User: The target is a putative anti-sigma regulatory factor, a serine/threonine protein kinase from Desulfonatronovibrionaceae: MLQLILKDTVTPCRARMIARGVKAFLDTFVTSDVLFDIELVLTESCNNAALHAYQGLPGELEIKLDIVENEQVGLQVRDWGREFQCPWTLPDNNQESGRGIYIMRQVMHTFDYSRVEDSNVFSFTKKVEPEQWKECI

The starting minibinder is: SKEFDKLAKKAVKEFDKKVKKLPPPADPAGKGLPYSTIKVLESEKPLKRALKGAIALAEMTESGDARAELIDPN

Advisor: Every structure and binding outcome here comes from computation, not experiment.

User: What does Glu42Val + Ser43Asn do to the binder?

Advisor: The modelled interface improves, and this mutant becomes the working design. Loop position 42 shifts from the target's Met1 to Leu2, a natural partner for nonpolar valine, while Asn43 adds a backbone hydrogen bond to Met1. Either mutation could be responsible.

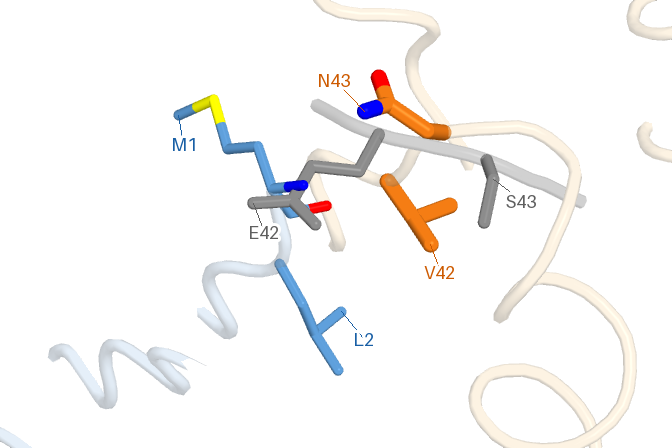
Glu42Val + Ser43Asn by target Met1 and Leu2, with old side chains gray, new ones orange and target residues blue. In every panel, a dashed line is a polar contact in that particular model; the discussion ignores those that don't recur across predictions.

User: And Lys39Met + Arg49Phe?

Advisor: Predicted affinity falls sharply. Strand residue Lys39 pairs its backbone with target Ile5, while helical Arg49 hydrogen-bonds to target Thr28 and Lys134 and forms a salt bridge with Glu69. Phenylalanine lacks those polar groups, but the mutant cannot be placed reliably, so the cause is uncertain.

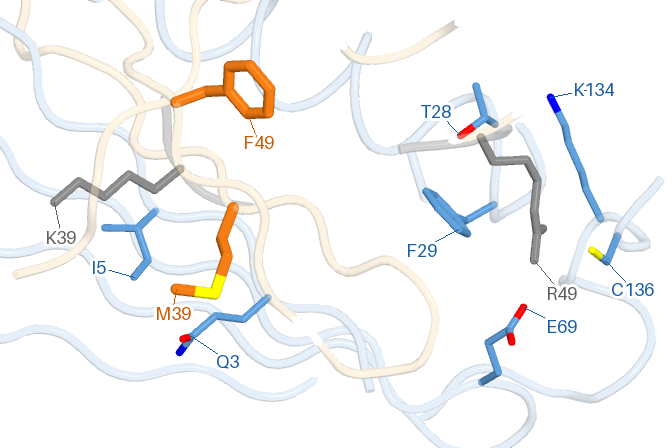
Lys39Met + Arg49Phe on the earlier pose, near target Ile5, Thr28 and Glu69.

User: What about Val40His + Leu41Thr?

Advisor: It is a far poorer predicted binder, with no dependable pose. In the working design's strand, Val40 grazes target Leu2, Leu4 and Phe25, and Leu41 pairs with target Gln3. Polar side chains may suit this largely hydrophobic area badly.

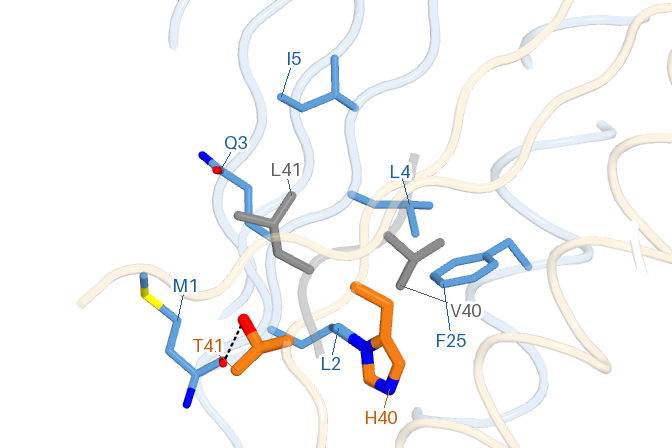
Val40His + Leu41Thr by target Leu2, Gln3 and Phe25.

User: How does Gly30Leu fare?

Advisor: Predicted affinity rises greatly, and the mutation is kept. The loop glycine has no lasting contact, whereas leucine lies against target Thr9 and Arg14. The binder's Asp27 also gains a hydrogen bond to target Thr11, and its Leu33 meets target Pro58, suggesting that one added side chain seats the whole loop.

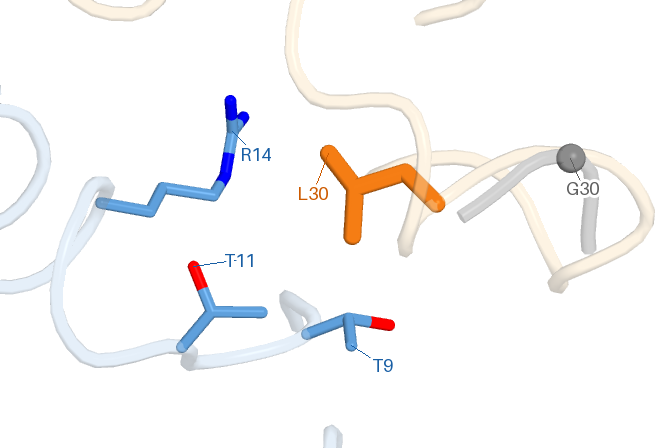
Gly30Leu by target Thr9, Thr11 and Arg14.

User: And Lys39Tyr + Leu41Arg?

Advisor: This is predicted to bind much worse. The strand stays paired, tyrosine rests on target Ile5 and Lys7, and arginine hydrogen-bonds to target Gln3. However, binder Leu33 and Ser63 lose target Pro58 and Arg14 respectively, which may only partly explain the drop.

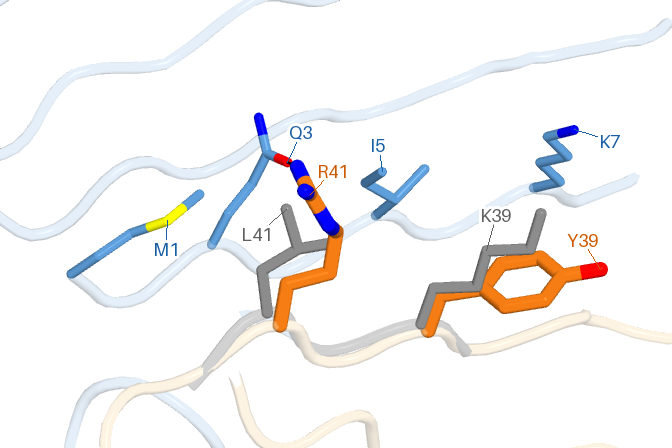
Lys39Tyr + Leu41Arg by target Gln3, Ile5 and Lys7.

User: What happens with Asp27Ser + Val42Leu?

Advisor: It is far inferior by the score. The mutations shorten the loop side chain bonded to target Thr11 and enlarge the one against target Leu2. Without a trustworthy pose, their new contacts are unknown.

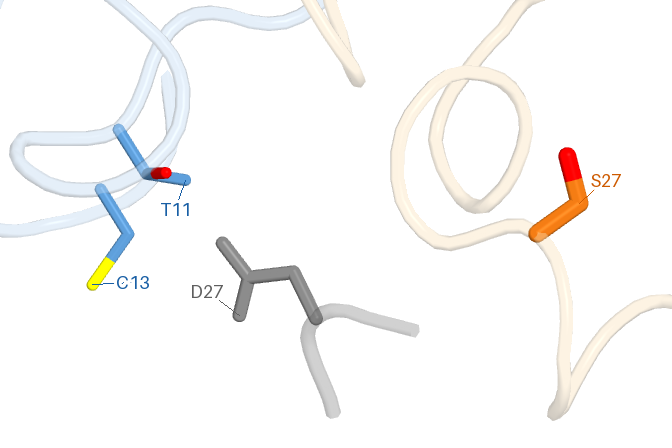
Asp27Ser on the earlier pose, near target Thr11 and Cys13.

User: And Tyr35Pro + Pro46Asp?

Advisor: This is a better predicted binder, and both mutations join the working design. Pro35 brushes target Lys7, where tyrosine has no stable contact. Position 46 trades a slight touch on target Phe29 for a like charge near target Glu69, but binder Lys45 gains a salt bridge to that glutamate. The strand also gains packing on target Leu2 and Ile5, so the benefit may be indirect.

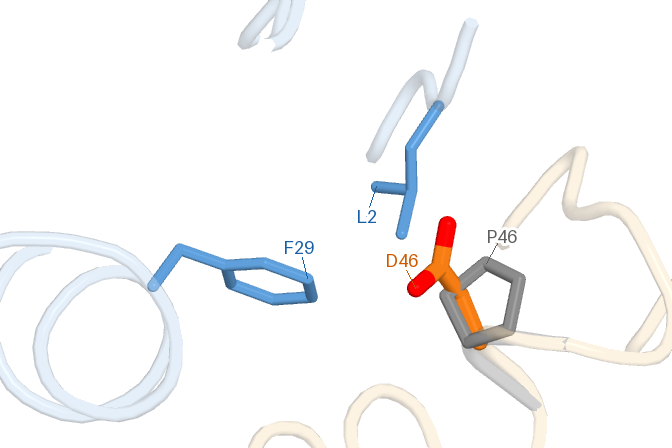
Pro46Asp by target Leu2 and Phe29.

User: What about Thr61Ile + Ser63Tyr?

Advisor: The modelled interface deteriorates severely. Helix position 61 keeps its contacts with target Arg14 and Met17, while loop position 63 goes from grazing Arg14 to grazing target Asp8. Binder Leu33 moves from target Pro58 to Thr9, but these small shifts hardly explain the loss.

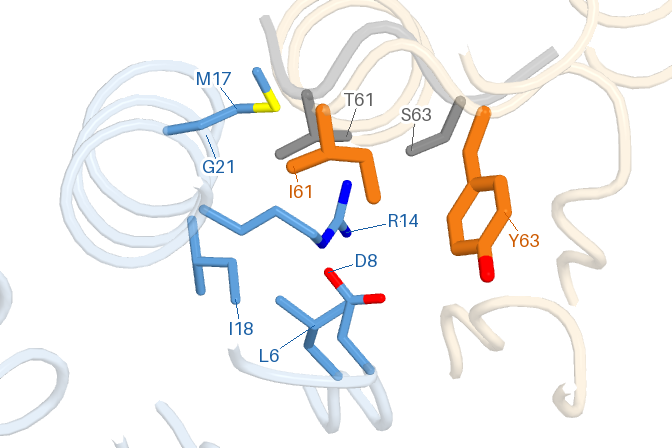
Thr61Ile + Ser63Tyr by target Asp8, Arg14 and Met17.

User: And Ser36Glu?

Advisor: Predicted affinity holds about level, so serine stays. Glutamate exchanges this loop's hydrogen bond to target Asp8 for a salt bridge with target Arg14 and packing on Leu6 and Asp8. Repulsion from Asp8 plausibly cancels the gain.

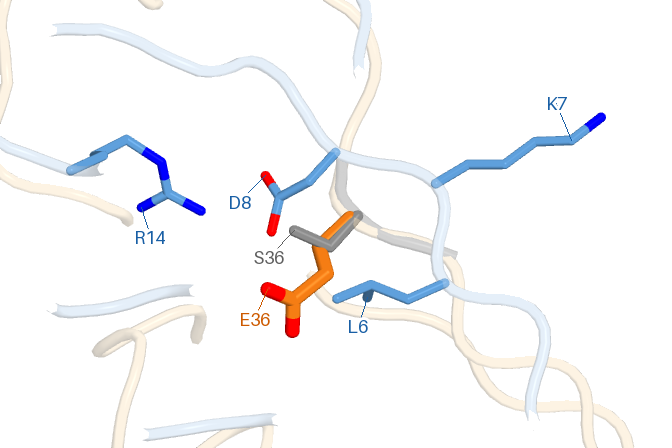
Ser36Glu by target Leu6, Asp8 and Arg14.

User: How does Leu41Tyr + Arg49Lys compare?

Advisor: It roughly ties by the score and is set aside. Tyrosine preserves the strand pairing and covers target Gln3 and Ile5. Lysine, long and positive like arginine, still lies along target Thr28, Phe29 and Cys136, bonding to the target backbone at Lys134 and Glu135 instead of Thr28 and Lys134.

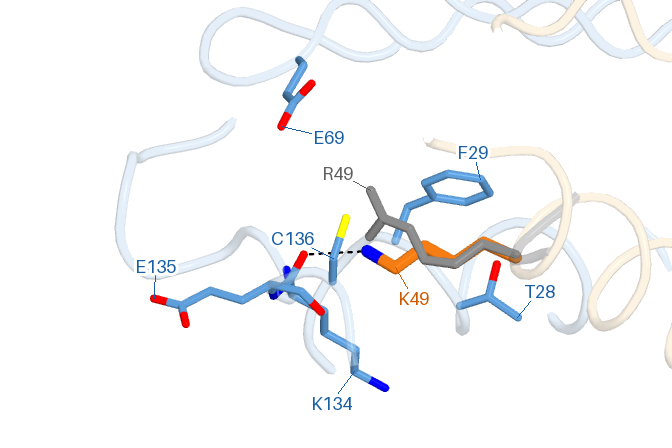
Arg49Lys by target Thr28, Phe29, Lys134 and Glu135.

User: And Ile38Leu + Leu41Phe?

Advisor: Predicted binding barely changes, so neither is kept. Leu38 firms up a light contact with target Leu4 and Leu6, and Phe41 adds packing on target Gln3 and Ile5. Lost loop contacts with target Thr9 and Pro58 may offset this.

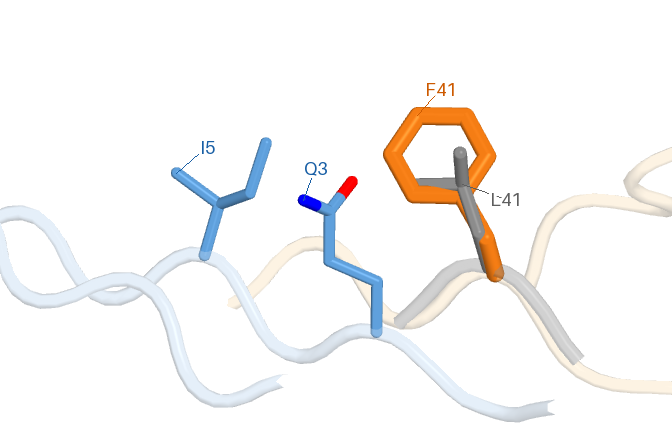
Leu41Phe by target Gln3 and Ile5.

User: What does Met60Gln do?

Advisor: The modelled interface is about as good, and methionine stays. Both side chains reach from the helix to target Arg20 and Gly21, suggesting that this spot accepts a polar residue of similar length.

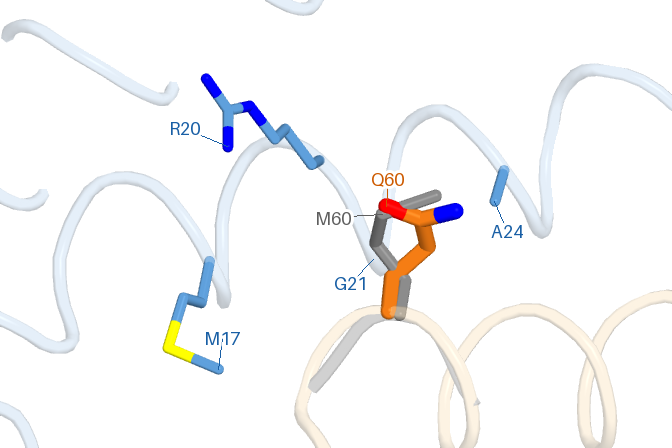
Met60Gln by target Arg20 and Gly21.

User: And Ala29Tyr + Val42Trp?

Advisor: Predicted affinity falls steeply. Tyrosine rests on target Pro58, which the loop alanine only skims, and tryptophan still meets target Leu2. The contacts offer no clear cause, though the result with Val42Leu also hints that position 42 has little room.

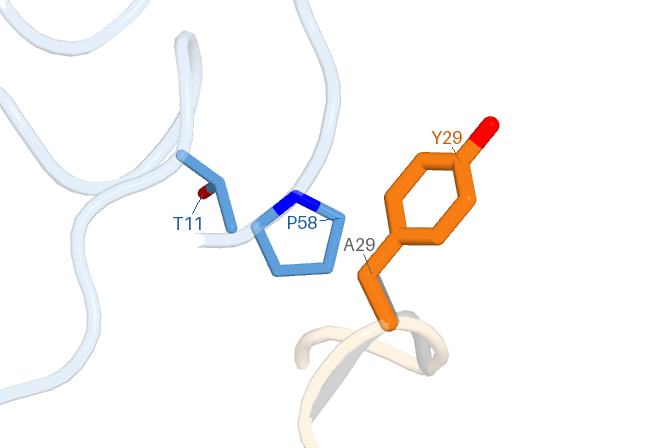
Ala29Tyr by target Thr11 and Pro58.

User: What about Asp27Asn + Leu57Val?

Advisor: It is predicted to bind about equally and is not adopted. Asn27 loses the hydrogen bond to target Thr11, so that bond appears dispensable. In the helix, the shorter Val57 keeps target Leu6 and exchanges Leu4 and Gly21 for Phe25, remaining on hydrophobic surface.

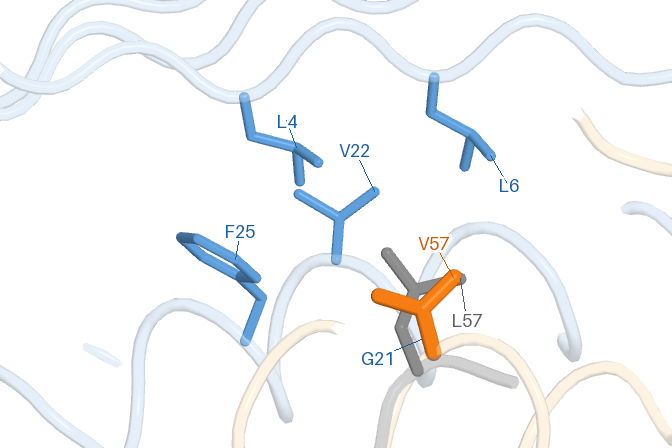
Leu57Val by target Leu4, Leu6, Gly21 and Phe25.

User: And Lys45Arg + Arg49Asp?

Advisor: The score hardly moves, leaving the working design unchanged. Arg45 maintains the salt bridge to target Glu69. Asp49 retains only the packing on target Phe29, so arginine's hydrogen bonds seem unnecessary, at least alongside Arg45.

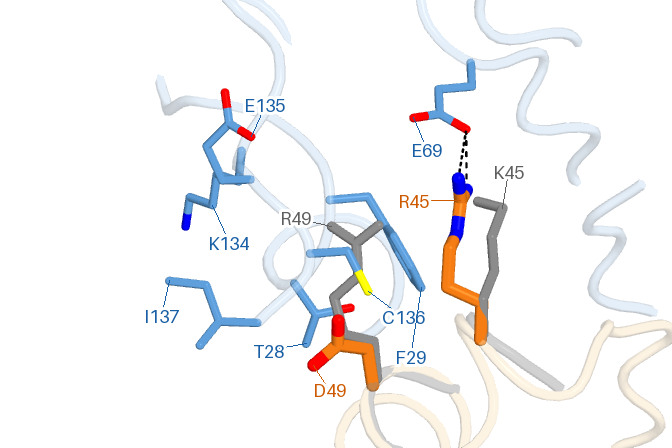
Lys45Arg + Arg49Asp by target Phe29, Glu69 and Lys134.

User: How does Leu41Ser + Gly53Leu fare?

Advisor: It is a poorer predicted binder. Ser41 keeps the backbone bond to target Gln3, and helical Leu53 presses on target Phe25 and Phe29, where glycine makes scant contact. Binder Lys45 loses its salt bridge, perhaps because the added bulk shifts the helix, though serine could also weaken the strand.

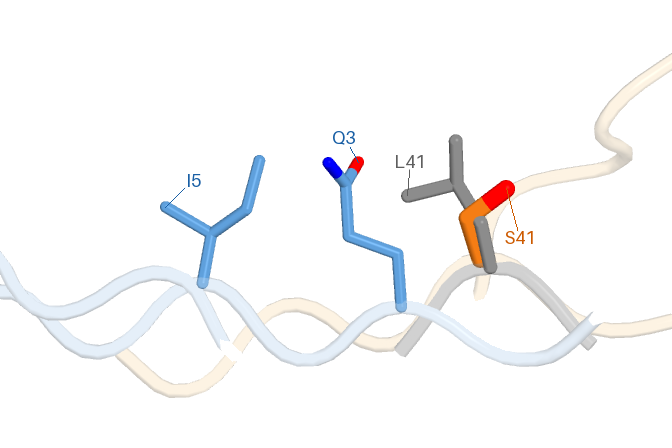
Leu41Ser by target Gln3 and Ile5.

User: And Thr37Val + Ile38Phe?

Advisor: Predicted affinity is much the same, and neither is carried forward. Position 37 still pairs with target Lys7 through its backbone. Phe38 engages target Leu6 more fully, but binder Leu57 loses that residue, probably an even trade.

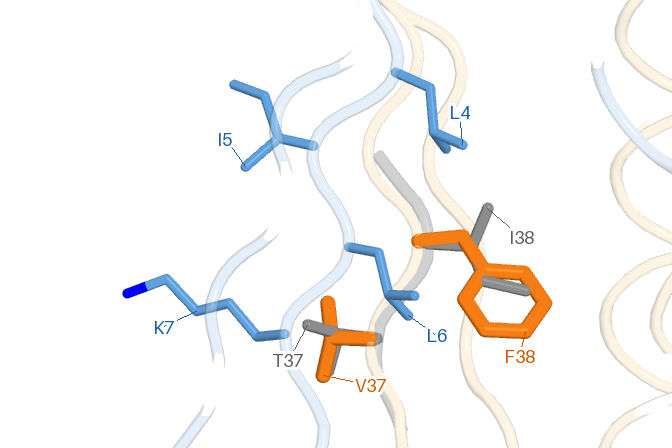
Thr37Val + Ile38Phe by target Leu6 and Lys7.

User: What about Lys45Ala + Asp46Leu?

Advisor: It is comparable by the score and is not retained. Both attraction and repulsion at target Glu69 disappear, and Leu46 finds the hydrophobic target Leu2. These effects may balance.

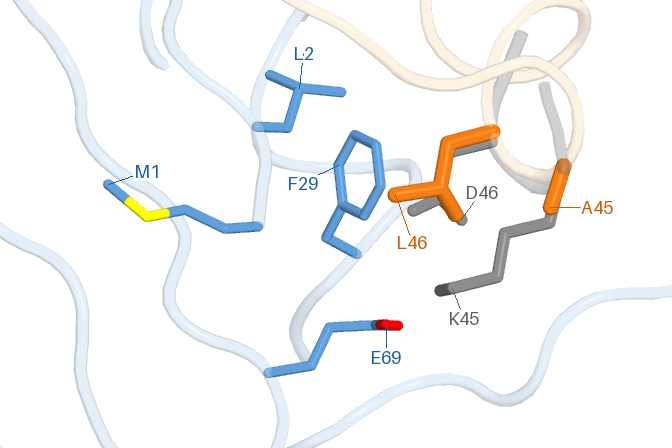
Lys45Ala + Asp46Leu by target Leu2 and Glu69.

User: And Leu41Val + Asn43Ser?

Advisor: Predicted binding stays about even, so the working design stands. Valine, well suited to strands, keeps the backbone bond to target Gln3. Serine gives up only a faint touch on target Met1.

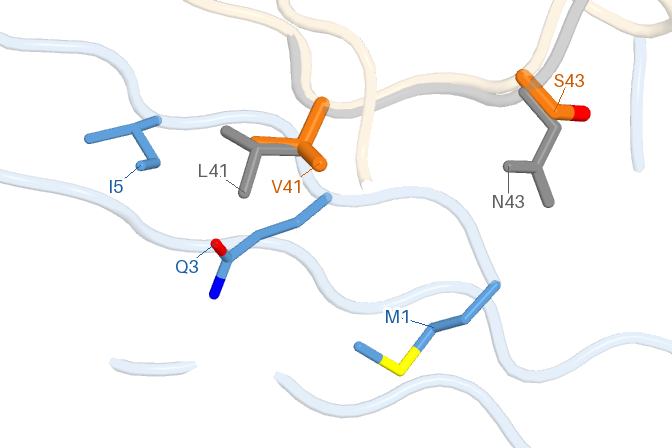
Leu41Val + Asn43Ser by target Met1, Gln3 and Ile5.

User: Which design ranks highest overall?

Advisor: The one carrying Gly30Leu + Tyr35Pro + Glu42Val + Ser43Asn + Pro46Asp, which has a confidently modelled interface and is predicted to bind far better than the start: SKEFDKLAKKAVKEFDKKVKKLPPPADPALKGLPPSTIKVLVNEKDLKRALKGAIALAEMTESGDARAELIDPN

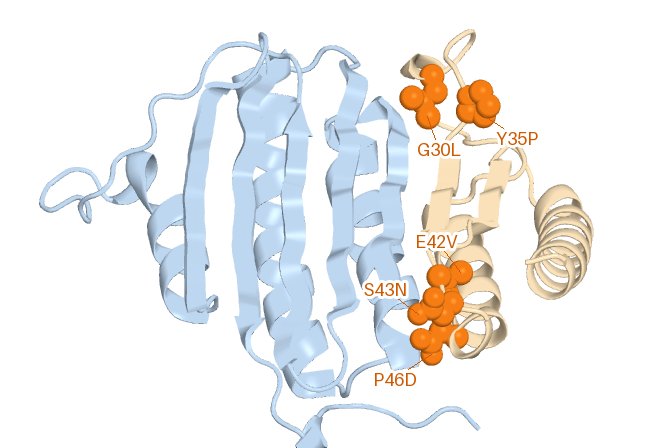
The final complex, with the target pale blue, the binder pale orange and mutated side chains as orange spheres.

User: What does this target want from a binder?

Advisor: The predictions favor a strand whose positions 37, 39 and 41 pair with the target backbone at Lys7, Ile5 and Gln3. Beside it, helix residues 49, 52, 56, 57, 60 and 61 cover the target helix from Arg14 to Phe29, with an aliphatic side chain at 57 reaching target Leu6. The clearest single gain is leucine at 30, against target Thr9 and Arg14.

They also favor compact valines at 40 and 42 against target Leu2, a hydrophobic or aromatic residue at 41, and Pro35 together with Asp46. Position 49 tolerates lysine or aspartate in the pairs examined, and 60 accepts glutamine.

They argue against replacing Lys39, and against histidine at 40, serine, threonine or arginine at 41, extra bulk at 42 or 53, phenylalanine at 49, and Thr61Ile + Ser63Tyr. All these warnings come from double mutants, so the blame on any one mutation remains uncertain.